Researcher: The target is a type II toxin-antitoxin system RelE/ParE family toxin from Bacillota. Its site mixes hydrophobic side chains with charges of both signs, so a binder has to cover greasy surface without stranding polar groups.

The target sequence is: MTALKMMDNVEKAIMGLAVMPQKCPLVTDERLAMMGYRKLFVKNYIVFFTINEKSKVVDIERILYARRDWRHII

The starting antibody Fv is: VH: EVQLVESGAEVKKPGSSVKVSCKASGGSLSFIPISWVRQAPGQGLEWMGRIAGLSRNARYAQKFQGRVTITADESTSTAYMELSSLRSEDTAVYYCARYADVLYGIGFAYWGQGTTVTVSS VL: QSALTQPASVSGSLGQSVTISCTGTSSDVGFYNYFSWYQQHPGKAPNLMIYDTNRPSGVSNRFSGSKSGNTASLTISGLQAEDEADYYCSSDDLITTVVFGGGTKLTVL

Folding the sequences together gives this model.
Amino acid sequence: MTALKMMDNVEKAIMGLAVMPQKCPLVTDERLAMMGYRKLFVKNYIVFFTINEKSKVVDIERILYARRDWRHII
Amino acid sequence: EVQLVESGAEVKKPGSSVKVSCKASGGSLSFIPISWVRQAPGQGLEWMGRIAGLSRNARYAQKFQGRVTITADESTSTAYMELSSLRSEDTAVYYCARYADVLYGIGFAYWGQGTTVTVSS
Amino acid sequence: QSALTQPASVSGSLGQSVTISCTGTSSDVGFYNYFSWYQQHPGKAPNLMIYDTNRPSGVSNRFSGSKSGNTASLTISGLQAEDEADYYCSSDDLITTVVFGGGTKLTVL
Repeated sequence: MTALKMMDNVEKAIMGLAVMPQKCPLVTDERLAMMGYRKLFVKNYIVFFTINEKSKVVDIERILYARRDWRHII
Repeated sequence: EVQLVESGAEVKKPGSSVKVSCKASGGSLSFIPISWVRQAPGQGLEWMGRIAGLSRNARYAQKFQGRVTITADESTSTAYMELSSLRSEDTAVYYCARYADVLYGIGFAYWGQGTTVTVSS
Repeated sequence: QSALTQPASVSGSLGQSVTISCTGTSSDVGFYNYFSWYQQHPGKAPNLMIYDTNRPSGVSNRFSGSKSGNTASLTISGLQAEDEADYYCSSDDLITTVVFGGGTKLTVL
């Protein structure tokens, strides 16, 4: 799968966050969780985001490949 | 092939501001954060902050909070770093840097050529 | 934020191996154990040599990275004159923050 096609799948999953983004779990890191960072797994990717309650939008911070060793920590 | 091209060298007086640009070519900018890293003469590398790839939210190192502003223009694939209230200690080479892609997530694989900013009275 | 500690300098003879250490002090964020290594020759931008413990395409297999706990190590085997440079480690919390070590000057004797 090309990088462009993988980004299309991630974009579609991000658009799906318009429906109940609060269902996504907070990250396990206590400091980042207190800042409101949540994670969404899309196949082999993790999308980190926060919810802006005033504007009703999801703010994307990072998109990472979900390496096997990172799944236990994040 | 991704290439980061920065704006030209600048000479500034103390108390002024500088704005350095970083134009990306040969790849997508939209989903990959751009970081700014500086290096004073004879000194080490110092991360200043970054702008997120998709949401355009910026994060800054504590040392620069309040003096640095990082922005991006997606339509021109250009990131900007503005440092205000310049001091002689801000004399440095300013680099933009980027991860290879979303697949690896760490390590700056691409660097701009560096912009020399000289702050002198 | 945590500091990354590197030795100020290391040296080695042609053909020998050297190891440069990089130690982080923060256990608060859990992500500072993901290190990268950069080589920088005078007047040039840094060049990525190792990301975590992996070698980017095009980087000589004489360069290897390892980590244990909060310490990353860059090992350069079969030292060549061109390896004389400054070496920086960095760590990333994977989400928001990157920090650099102070750098290590490698001298090839």

Modeller: All structures and outcomes here are computed, with no experiment behind them. H: and L: mark the binder's heavy and light chains, and unprefixed residues are the target's. Numbering is sequential along each chain. The parent is the best design so far.

Researcher: H:Asn57, in CDR-H2, grazes Asp59 and Glu61. What happens to binding with H:Asn57Ile?

Modeller: It is predicted to deteriorate, and the variant cannot be placed reliably on the target. A hydrophobic branch may be a poor neighbour for two carboxylates.

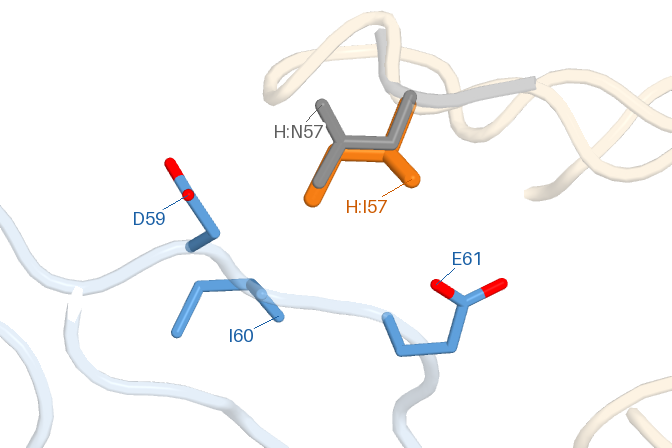
H:Asn57Ile is laid onto the parent's pose near Asp59, Ile60 and Glu61, with the old side chain gray, the new one orange and target residues blue. These views use one predicted model apiece and draw its polar contacts as dashes; the description keeps to bonds found in a majority of the models.

Researcher: H:Ala52 brushes Ile60 and Glu61, while L:Tyr34 lies against Trp70 and hydrogen-bonds to it. L:Leu94 contacts Leu64 and Trp70, its backbone bonding to Arg62. Would H:Ala52Glu, L:Tyr34Met and L:Leu94Tyr together be preferred over the parent?

Modeller: No, the parent is predicted to bind better. With three changes and no dependable pose, the cause remains open.

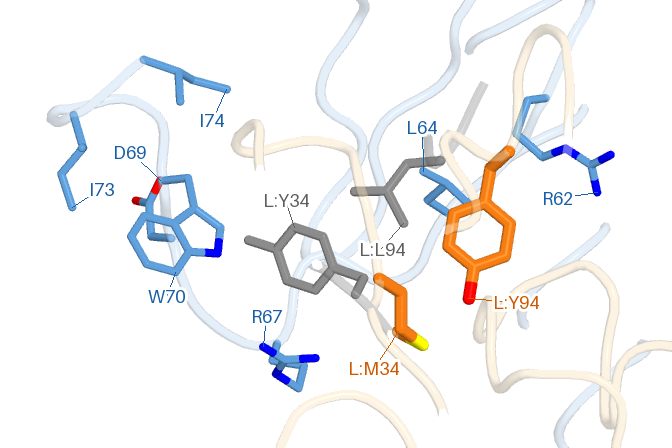
L:Leu94Tyr and L:Tyr34Met are shown with Arg62, Leu64 and Trp70.

Researcher: H:Ser55 rests on Ile60 and hydrogen-bonds to its backbone. Does H:Ser55Asn, with L:Tyr34Leu and L:Leu94Gly at those Trp70 contacts, make a better or worse binder?

Modeller: A worse one, by prediction, with no settled binding mode. Glycine removes a hydrophobic contact, but this trial cannot separate that from the other changes.

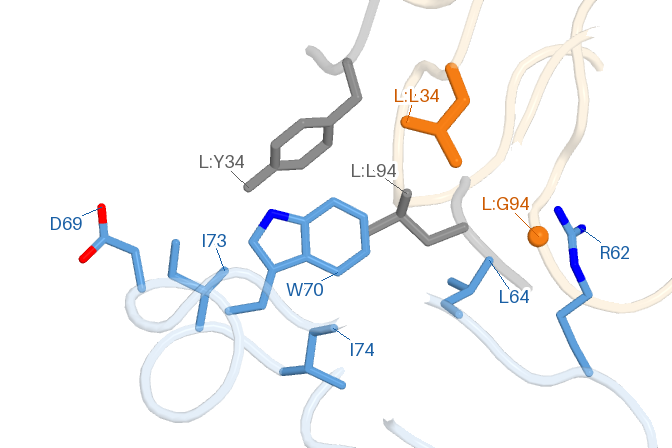
L:Leu94Gly and L:Tyr34Leu are shown near Leu64, Trp70 and Ile74.

Researcher: H:Arg59 forms a salt bridge with Glu61 and a hydrogen bond to Tyr37; H:Tyr104 has no steady contact. What affinity change is expected from H:Arg59Asp and H:Tyr104Trp, plus L:Tyr34Asn beside Trp70?

Modeller: A decrease is expected, and the pose is uncertain. Aspartate could repel Glu61, though any of the changes may contribute.

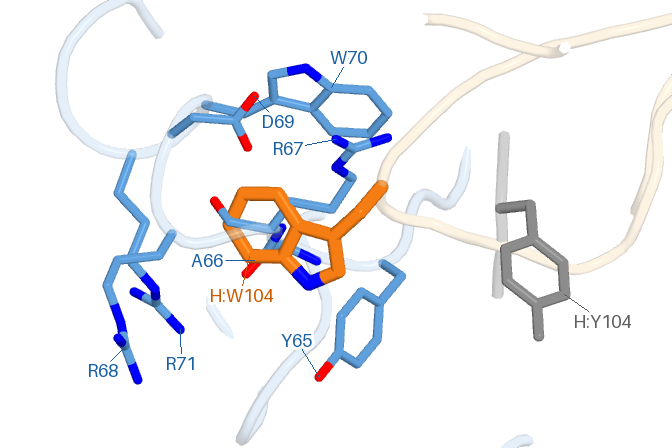
H:Tyr104Trp is laid onto the parent's pose beside the stretch from Tyr65 to Arg71.

Researcher: H:Leu29 makes no lasting contact, and H:Leu103 leans on Tyr45. What happens with H:Leu29Phe and H:Leu103Gly, plus L:Tyr34Leu at Trp70?

Modeller: Predicted binding improves, making this the parent. L:Leu34 keeps the Trp70 packing without the hydrogen bond, H:Gly103 skims Tyr65, and H:Phe29 finds no steady partner. Elsewhere, H:Phe31 gains Val10, H:Val102 gains packing with Tyr65, and L:Phe31 reaches Thr28. The loops may seat better, but no single change can take the credit.

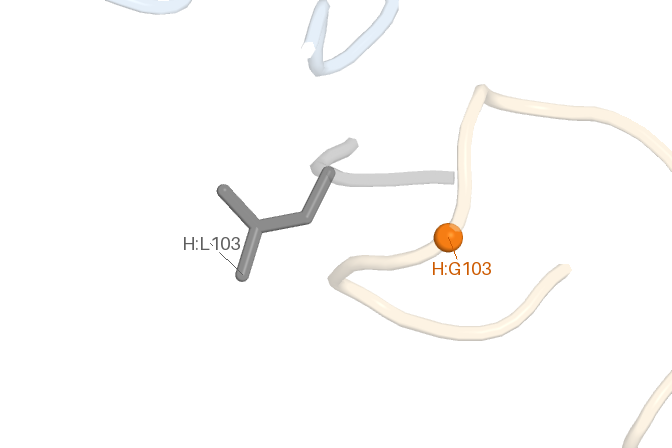
H:Leu103Gly is shown with the old binder laid onto the new pose and no target residue near enough to draw.

Researcher: L:Leu94 now nestles among Phe48, Leu64, Trp70 and Ile74. Would L:Leu94Met be preferred?

Modeller: No, neither is predicted to bind better, so leucine stays. Methionine loses Leu64 but keeps the other three and the backbone bond to Arg62. A flexible hydrophobe of similar size seems to do the same job.

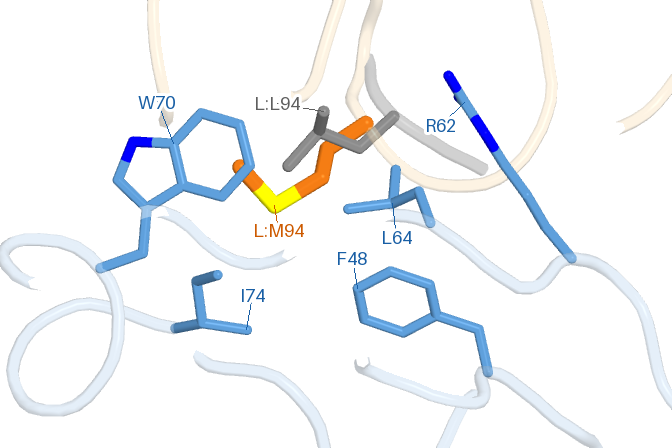
L:Leu94Met is shown among Phe48, Arg62, Leu64, Trp70 and Ile74.

Researcher: H:Ile106 just reaches Arg62 and Trp70, L:Leu34 contacts Trp70, and L:Ile95 sits against Val27, Leu32, Tyr37 and Phe48. Do H:Ile106Trp, L:Leu34Tyr and L:Ile95Trp make a better or worse binder?

Modeller: A far worse one in the prediction, with no trustworthy pose. Two tryptophans may crowd the interface, although restoring the tyrosine could also matter.

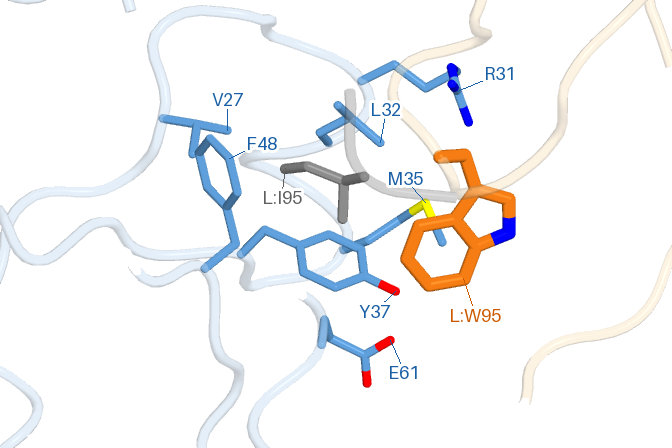
L:Ile95Trp is laid onto the parent's pose among Val27, Leu32, Tyr37 and Phe48.

Researcher: H:Phe31 covers Met7, Val10 and Ile63, and H:Tyr104 grazes Tyr65 and Trp70. What affinity change is expected from H:Phe31Ser and H:Tyr104His, with L:Leu94Phe in the cluster around Phe48?

Modeller: A large predicted decrease, and the complex is poorly defined. Serine presumably gives up hydrophobic packing, and phenylalanine may fit its cluster badly, but neither effect is isolated.

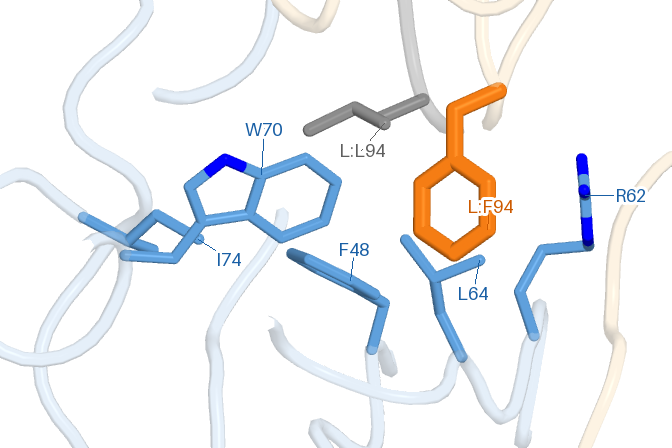
L:Leu94Phe is shown with Phe48, Leu64, Trp70 and Ile74.

Researcher: H:Tyr99, in CDR-H3, lies against Arg62. What happens with H:Tyr99Glu?

Modeller: Modelled binding improves, and this becomes the parent. Glutamate forms a salt bridge with Arg62 and touches Leu64, while H:Phe29 gains Ala3 and H:Ile32 gains Tyr45. The likely benefit is charge pairing, especially since the positive H:Arg50 also sits near Arg62.

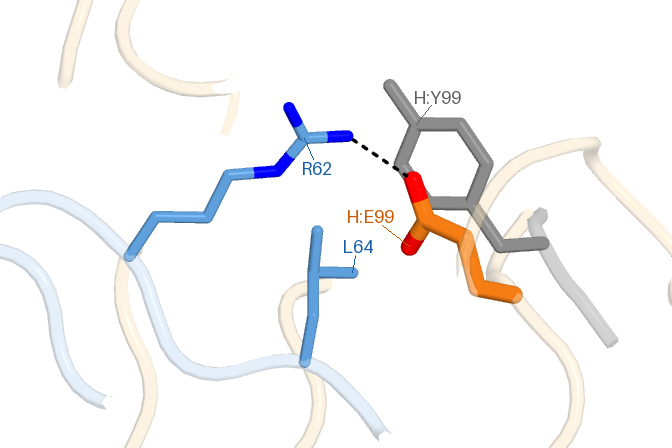
H:Tyr99Glu is shown beside Arg62 and Leu64.

Researcher: H:Ser28 touches Ala3, H:Leu54 contacts Glu11 and Ile63, and H:Asp101 bonds to Tyr45 through its backbone. Would H:Ser28Phe, H:Leu54Tyr and H:Asp101Leu be preferred?

Modeller: Yes, the variant is predicted to bind better and takes over as parent. H:Phe28 spans Ala3, Leu4 and Met7. H:Tyr54 keeps leucine's contacts, adds Ile14 and hydrogen-bonds to Glu11, while H:Leu101 retains the backbone bond. Broader coverage of the helix plausibly outweighs the losses, which include a salt bridge from H:Arg50 to Glu61, but each change's share is unknown.

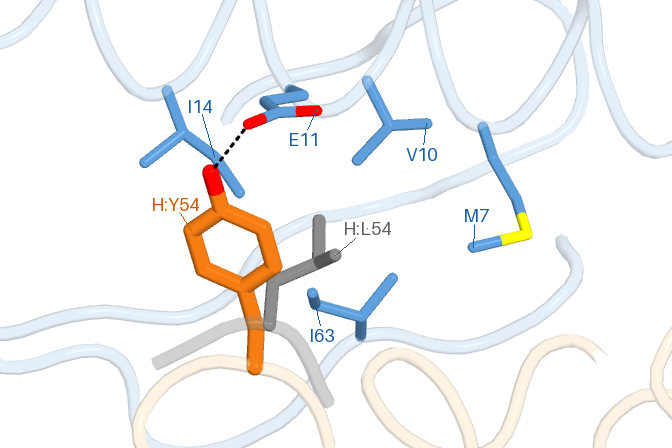
H:Leu54Tyr is shown with Glu11, Ile14 and Ile63.

Researcher: H:Gly105 makes only glancing contact with Leu64 and Tyr65. Does H:Gly105Phe make a better or worse binder?

Modeller: A worse one, as modelled. The ring reaches Leu64, Ala66, Trp70 and Ile74, but L:Leu94 loses Trp70 and H:Tyr54 trades Ile63 for Ile60. The bulk may displace existing packing, or the loop may need glycine's flexibility.

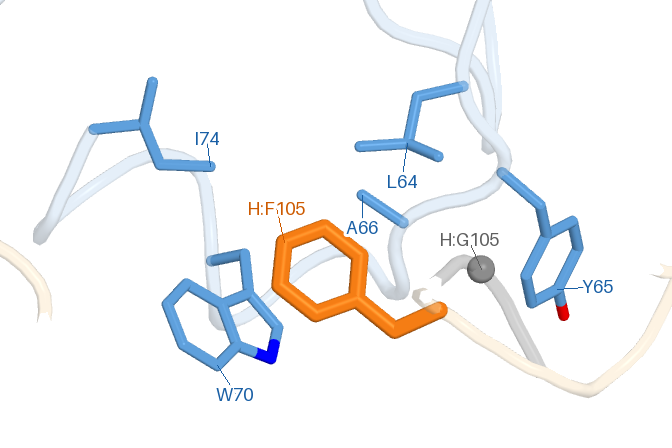
H:Gly105Phe is shown near Leu64, Ala66, Trp70 and Ile74.

Researcher: H:Ser55 hydrogen-bonds to the Ile60 backbone in this parent. What affinity change is expected from H:Ser55Ile?

Modeller: A computed decrease. Isoleucine touches Ile60, Arg62 and Ile63, but lacks the hydroxyl for that bond. H:Phe28 also loses Leu4, and H:Tyr54 loses Ile63. A small polar group seems to suit this strand better than added bulk.

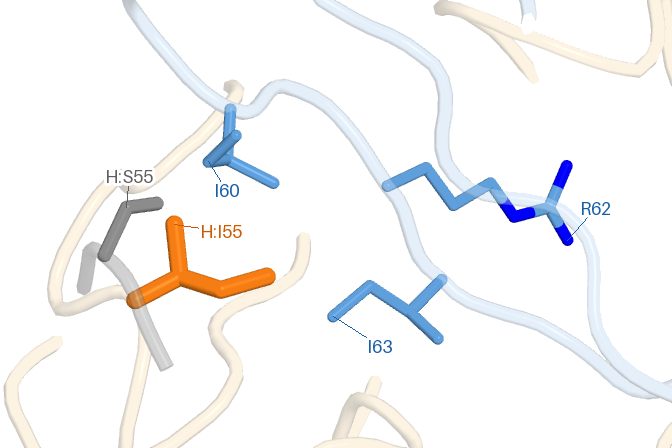
H:Ser55Ile is shown with Ile60, Arg62 and Ile63.

Researcher: H:Arg50 presses against Arg62, putting two positive charges close together. What happens with H:Arg50Gln?

Modeller: Binding is predicted to deteriorate. Glutamine holds no steady contact, L:Leu94 loses Trp70, and L:Ile95 loses Val27. Arginine's packing may be worth more than the repulsion costs, perhaps because H:Glu99 and L:Asp92 already offset the charge on Arg62.

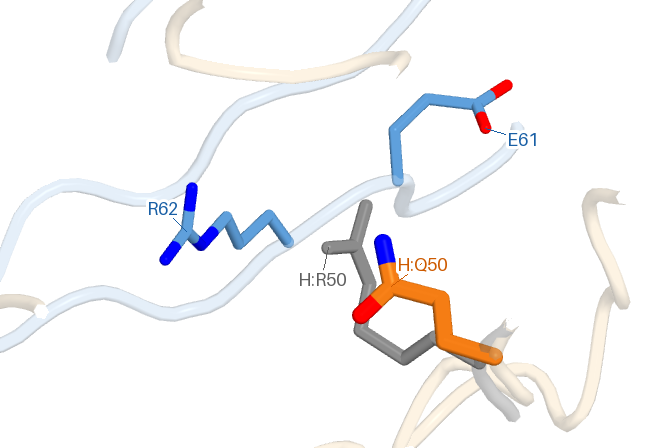
H:Arg50Gln is shown beside Glu61 and Arg62.

Researcher: L:Phe31 rests on the loop residues Thr28 and Asp29. Would L:Phe31Leu be preferred?

Modeller: No, predicted binding is comparable, and the parent stays. Leucine keeps both contacts and adds a backbone hydrogen bond to Asp29, suggesting the aromatic ring is dispensable.

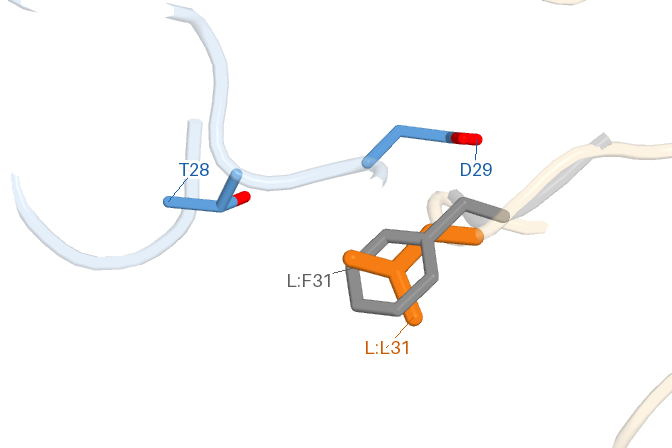
L:Phe31Leu is shown against Thr28 and Asp29.

Researcher: H:Asn57 now hydrogen-bonds to Asp59 and the Ile60 backbone. L:Tyr32 bonds to the backbone of Thr28 and Asp29 and lies against Asp29 and Ile74, while L:Thr96 touches Tyr37. Do H:Asn57Ile, L:Tyr32Asp and L:Thr96Gly make a better or worse binder?

Modeller: A far worse one, by prediction. H:Ile57 touches Asp59 without either hydrogen bond, and both light-chain positions disengage. The lost bonds probably matter, and L:Asp32 may also be repelled by Asp29.

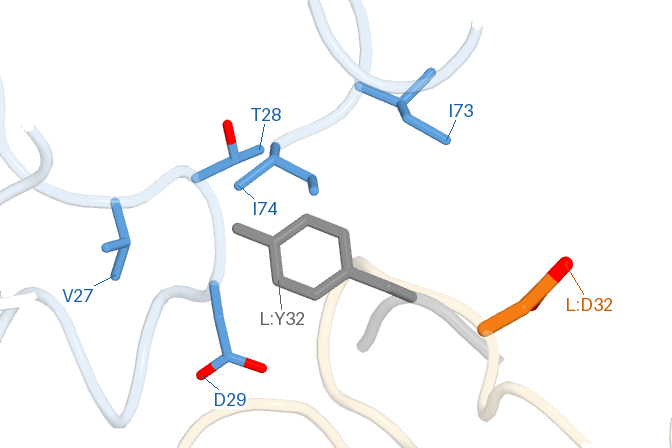
L:Tyr32Asp is shown near Thr28, Asp29 and Ile74.

Researcher: H:Ala100 has no stable contact. What affinity change is expected when H:Ala100Pro accompanies the same L:Tyr32Asp and L:Thr96Gly?

Modeller: A large decrease is expected. None of the three new residues holds onto the target. The shared light-chain pair is the likely culprit in both trials, though its members are not separated and proline could add its own cost.

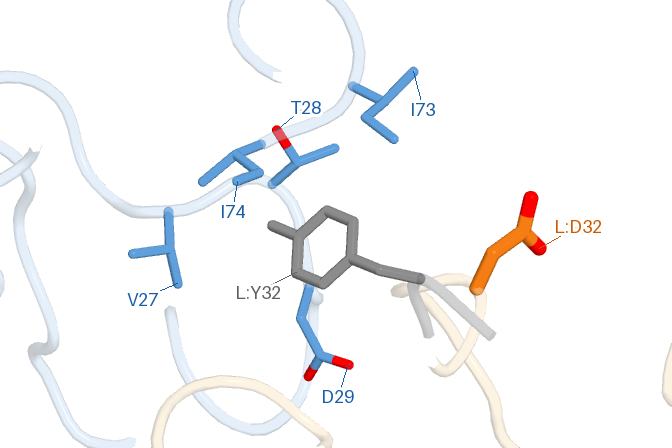
L:Tyr32Asp in this variant is shown with Val27, Thr28, Asp29 and Ile74.

Researcher: L:Leu94 contacts Phe48, Trp70 and Ile74 in this parent. What happens with L:Leu94Gly alone?

Modeller: Modelled binding deteriorates. The backbone bond to Arg62 survives, but all three packing contacts vanish, which suggests the side chain contributes by filling this hydrophobic cluster.

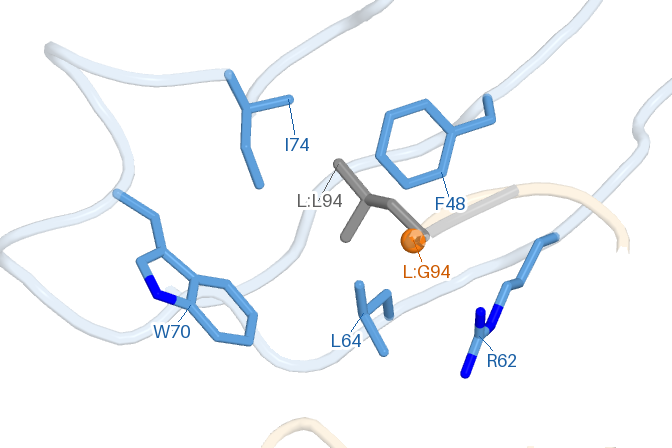
L:Leu94Gly is shown among Phe48, Arg62, Trp70 and Ile74.

Researcher: H:Ser30, in CDR-H1, has no regular partner on the target. Would H:Ser30Asn be preferred?

Modeller: No, neither is predicted to bind better, so serine stays. Asparagine also remains unengaged, which probably explains the tolerance.

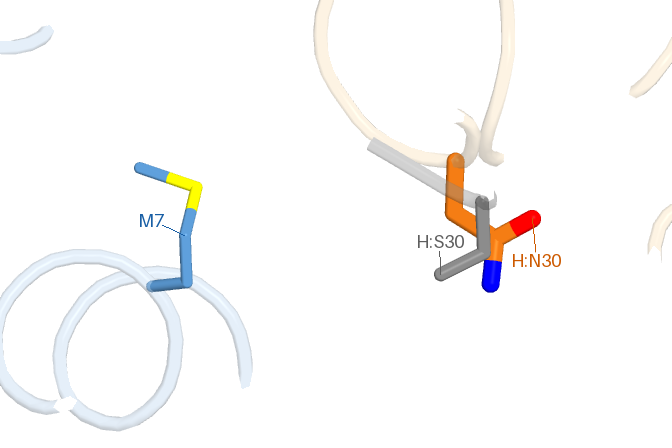
H:Ser30Asn is shown with Met7.

Researcher: Which design is best overall?

Modeller: The current parent, carrying H:Ser28Phe, H:Leu29Phe, H:Leu54Tyr, H:Tyr99Glu, H:Asp101Leu, H:Leu103Gly and L:Tyr34Leu. It is predicted to bind far better than the start, with a confidently modelled interface.

Its sequence is: VH: EVQLVESGAEVKKPGSSVKVSCKASGGFFSFIPISWVRQAPGQGLEWMGRIAGYSRNARYAQKFQGRVTITADESTSTAYMELSSLRSEDTAVYYCAREALVGYGIGFAYWGQGTTVTVSS VL: QSALTQPASVSGSLGQSVTISCTGTSSDVGFYNLFSWYQQHPGKAPNLMIYDTNRPSGVSNRFSGSKSGNTASLTISGLQAEDEADYYCSSDDLITTVVFGGGTKLTVL

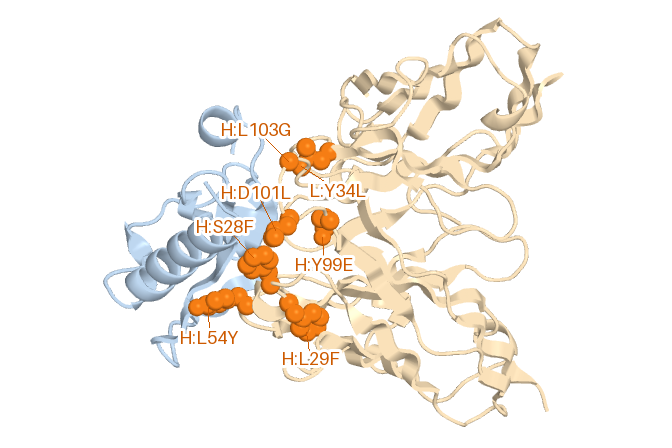
The whole final complex shows the target pale blue, the binder pale orange, and side chains that differ from the start as orange spheres.

Researcher: What does this target want from a binder?

Modeller: The predictions favor a polar centre flanked by hydrophobic packing. Arg62 pairs with the acids H:Glu99 and L:Asp92, with H:Arg50 retained alongside. H:Ser55 and H:Asn57 supply compact hydrogen-bonding groups to the strand at Asp59 and Ile60, while H:Arg59 pairs with Glu61 and L:Asp93 with Arg31.

On one flank, the favored design lays the aromatics H:Phe28, H:Phe31 and H:Tyr54 along the helix from Ala3 to Ile14, though their support comes from combined changes. On the other, medium-sized hydrophobes fit: L:Leu34 against Trp70, leucine or methionine at L:94, and L:Ile95 against Leu32, Tyr37 and Phe48. L:Tyr32 adds hydrogen bonds to the loop backbone.

The predictions disfavor isoleucine at H:55 or H:57, emptying L:94, putting a ring at H:105, and giving up L:Tyr32 and L:Thr96 together. Extra contacts, or the removal of an apparent charge clash, need weighing against the packing and hydrogen bonds they cost.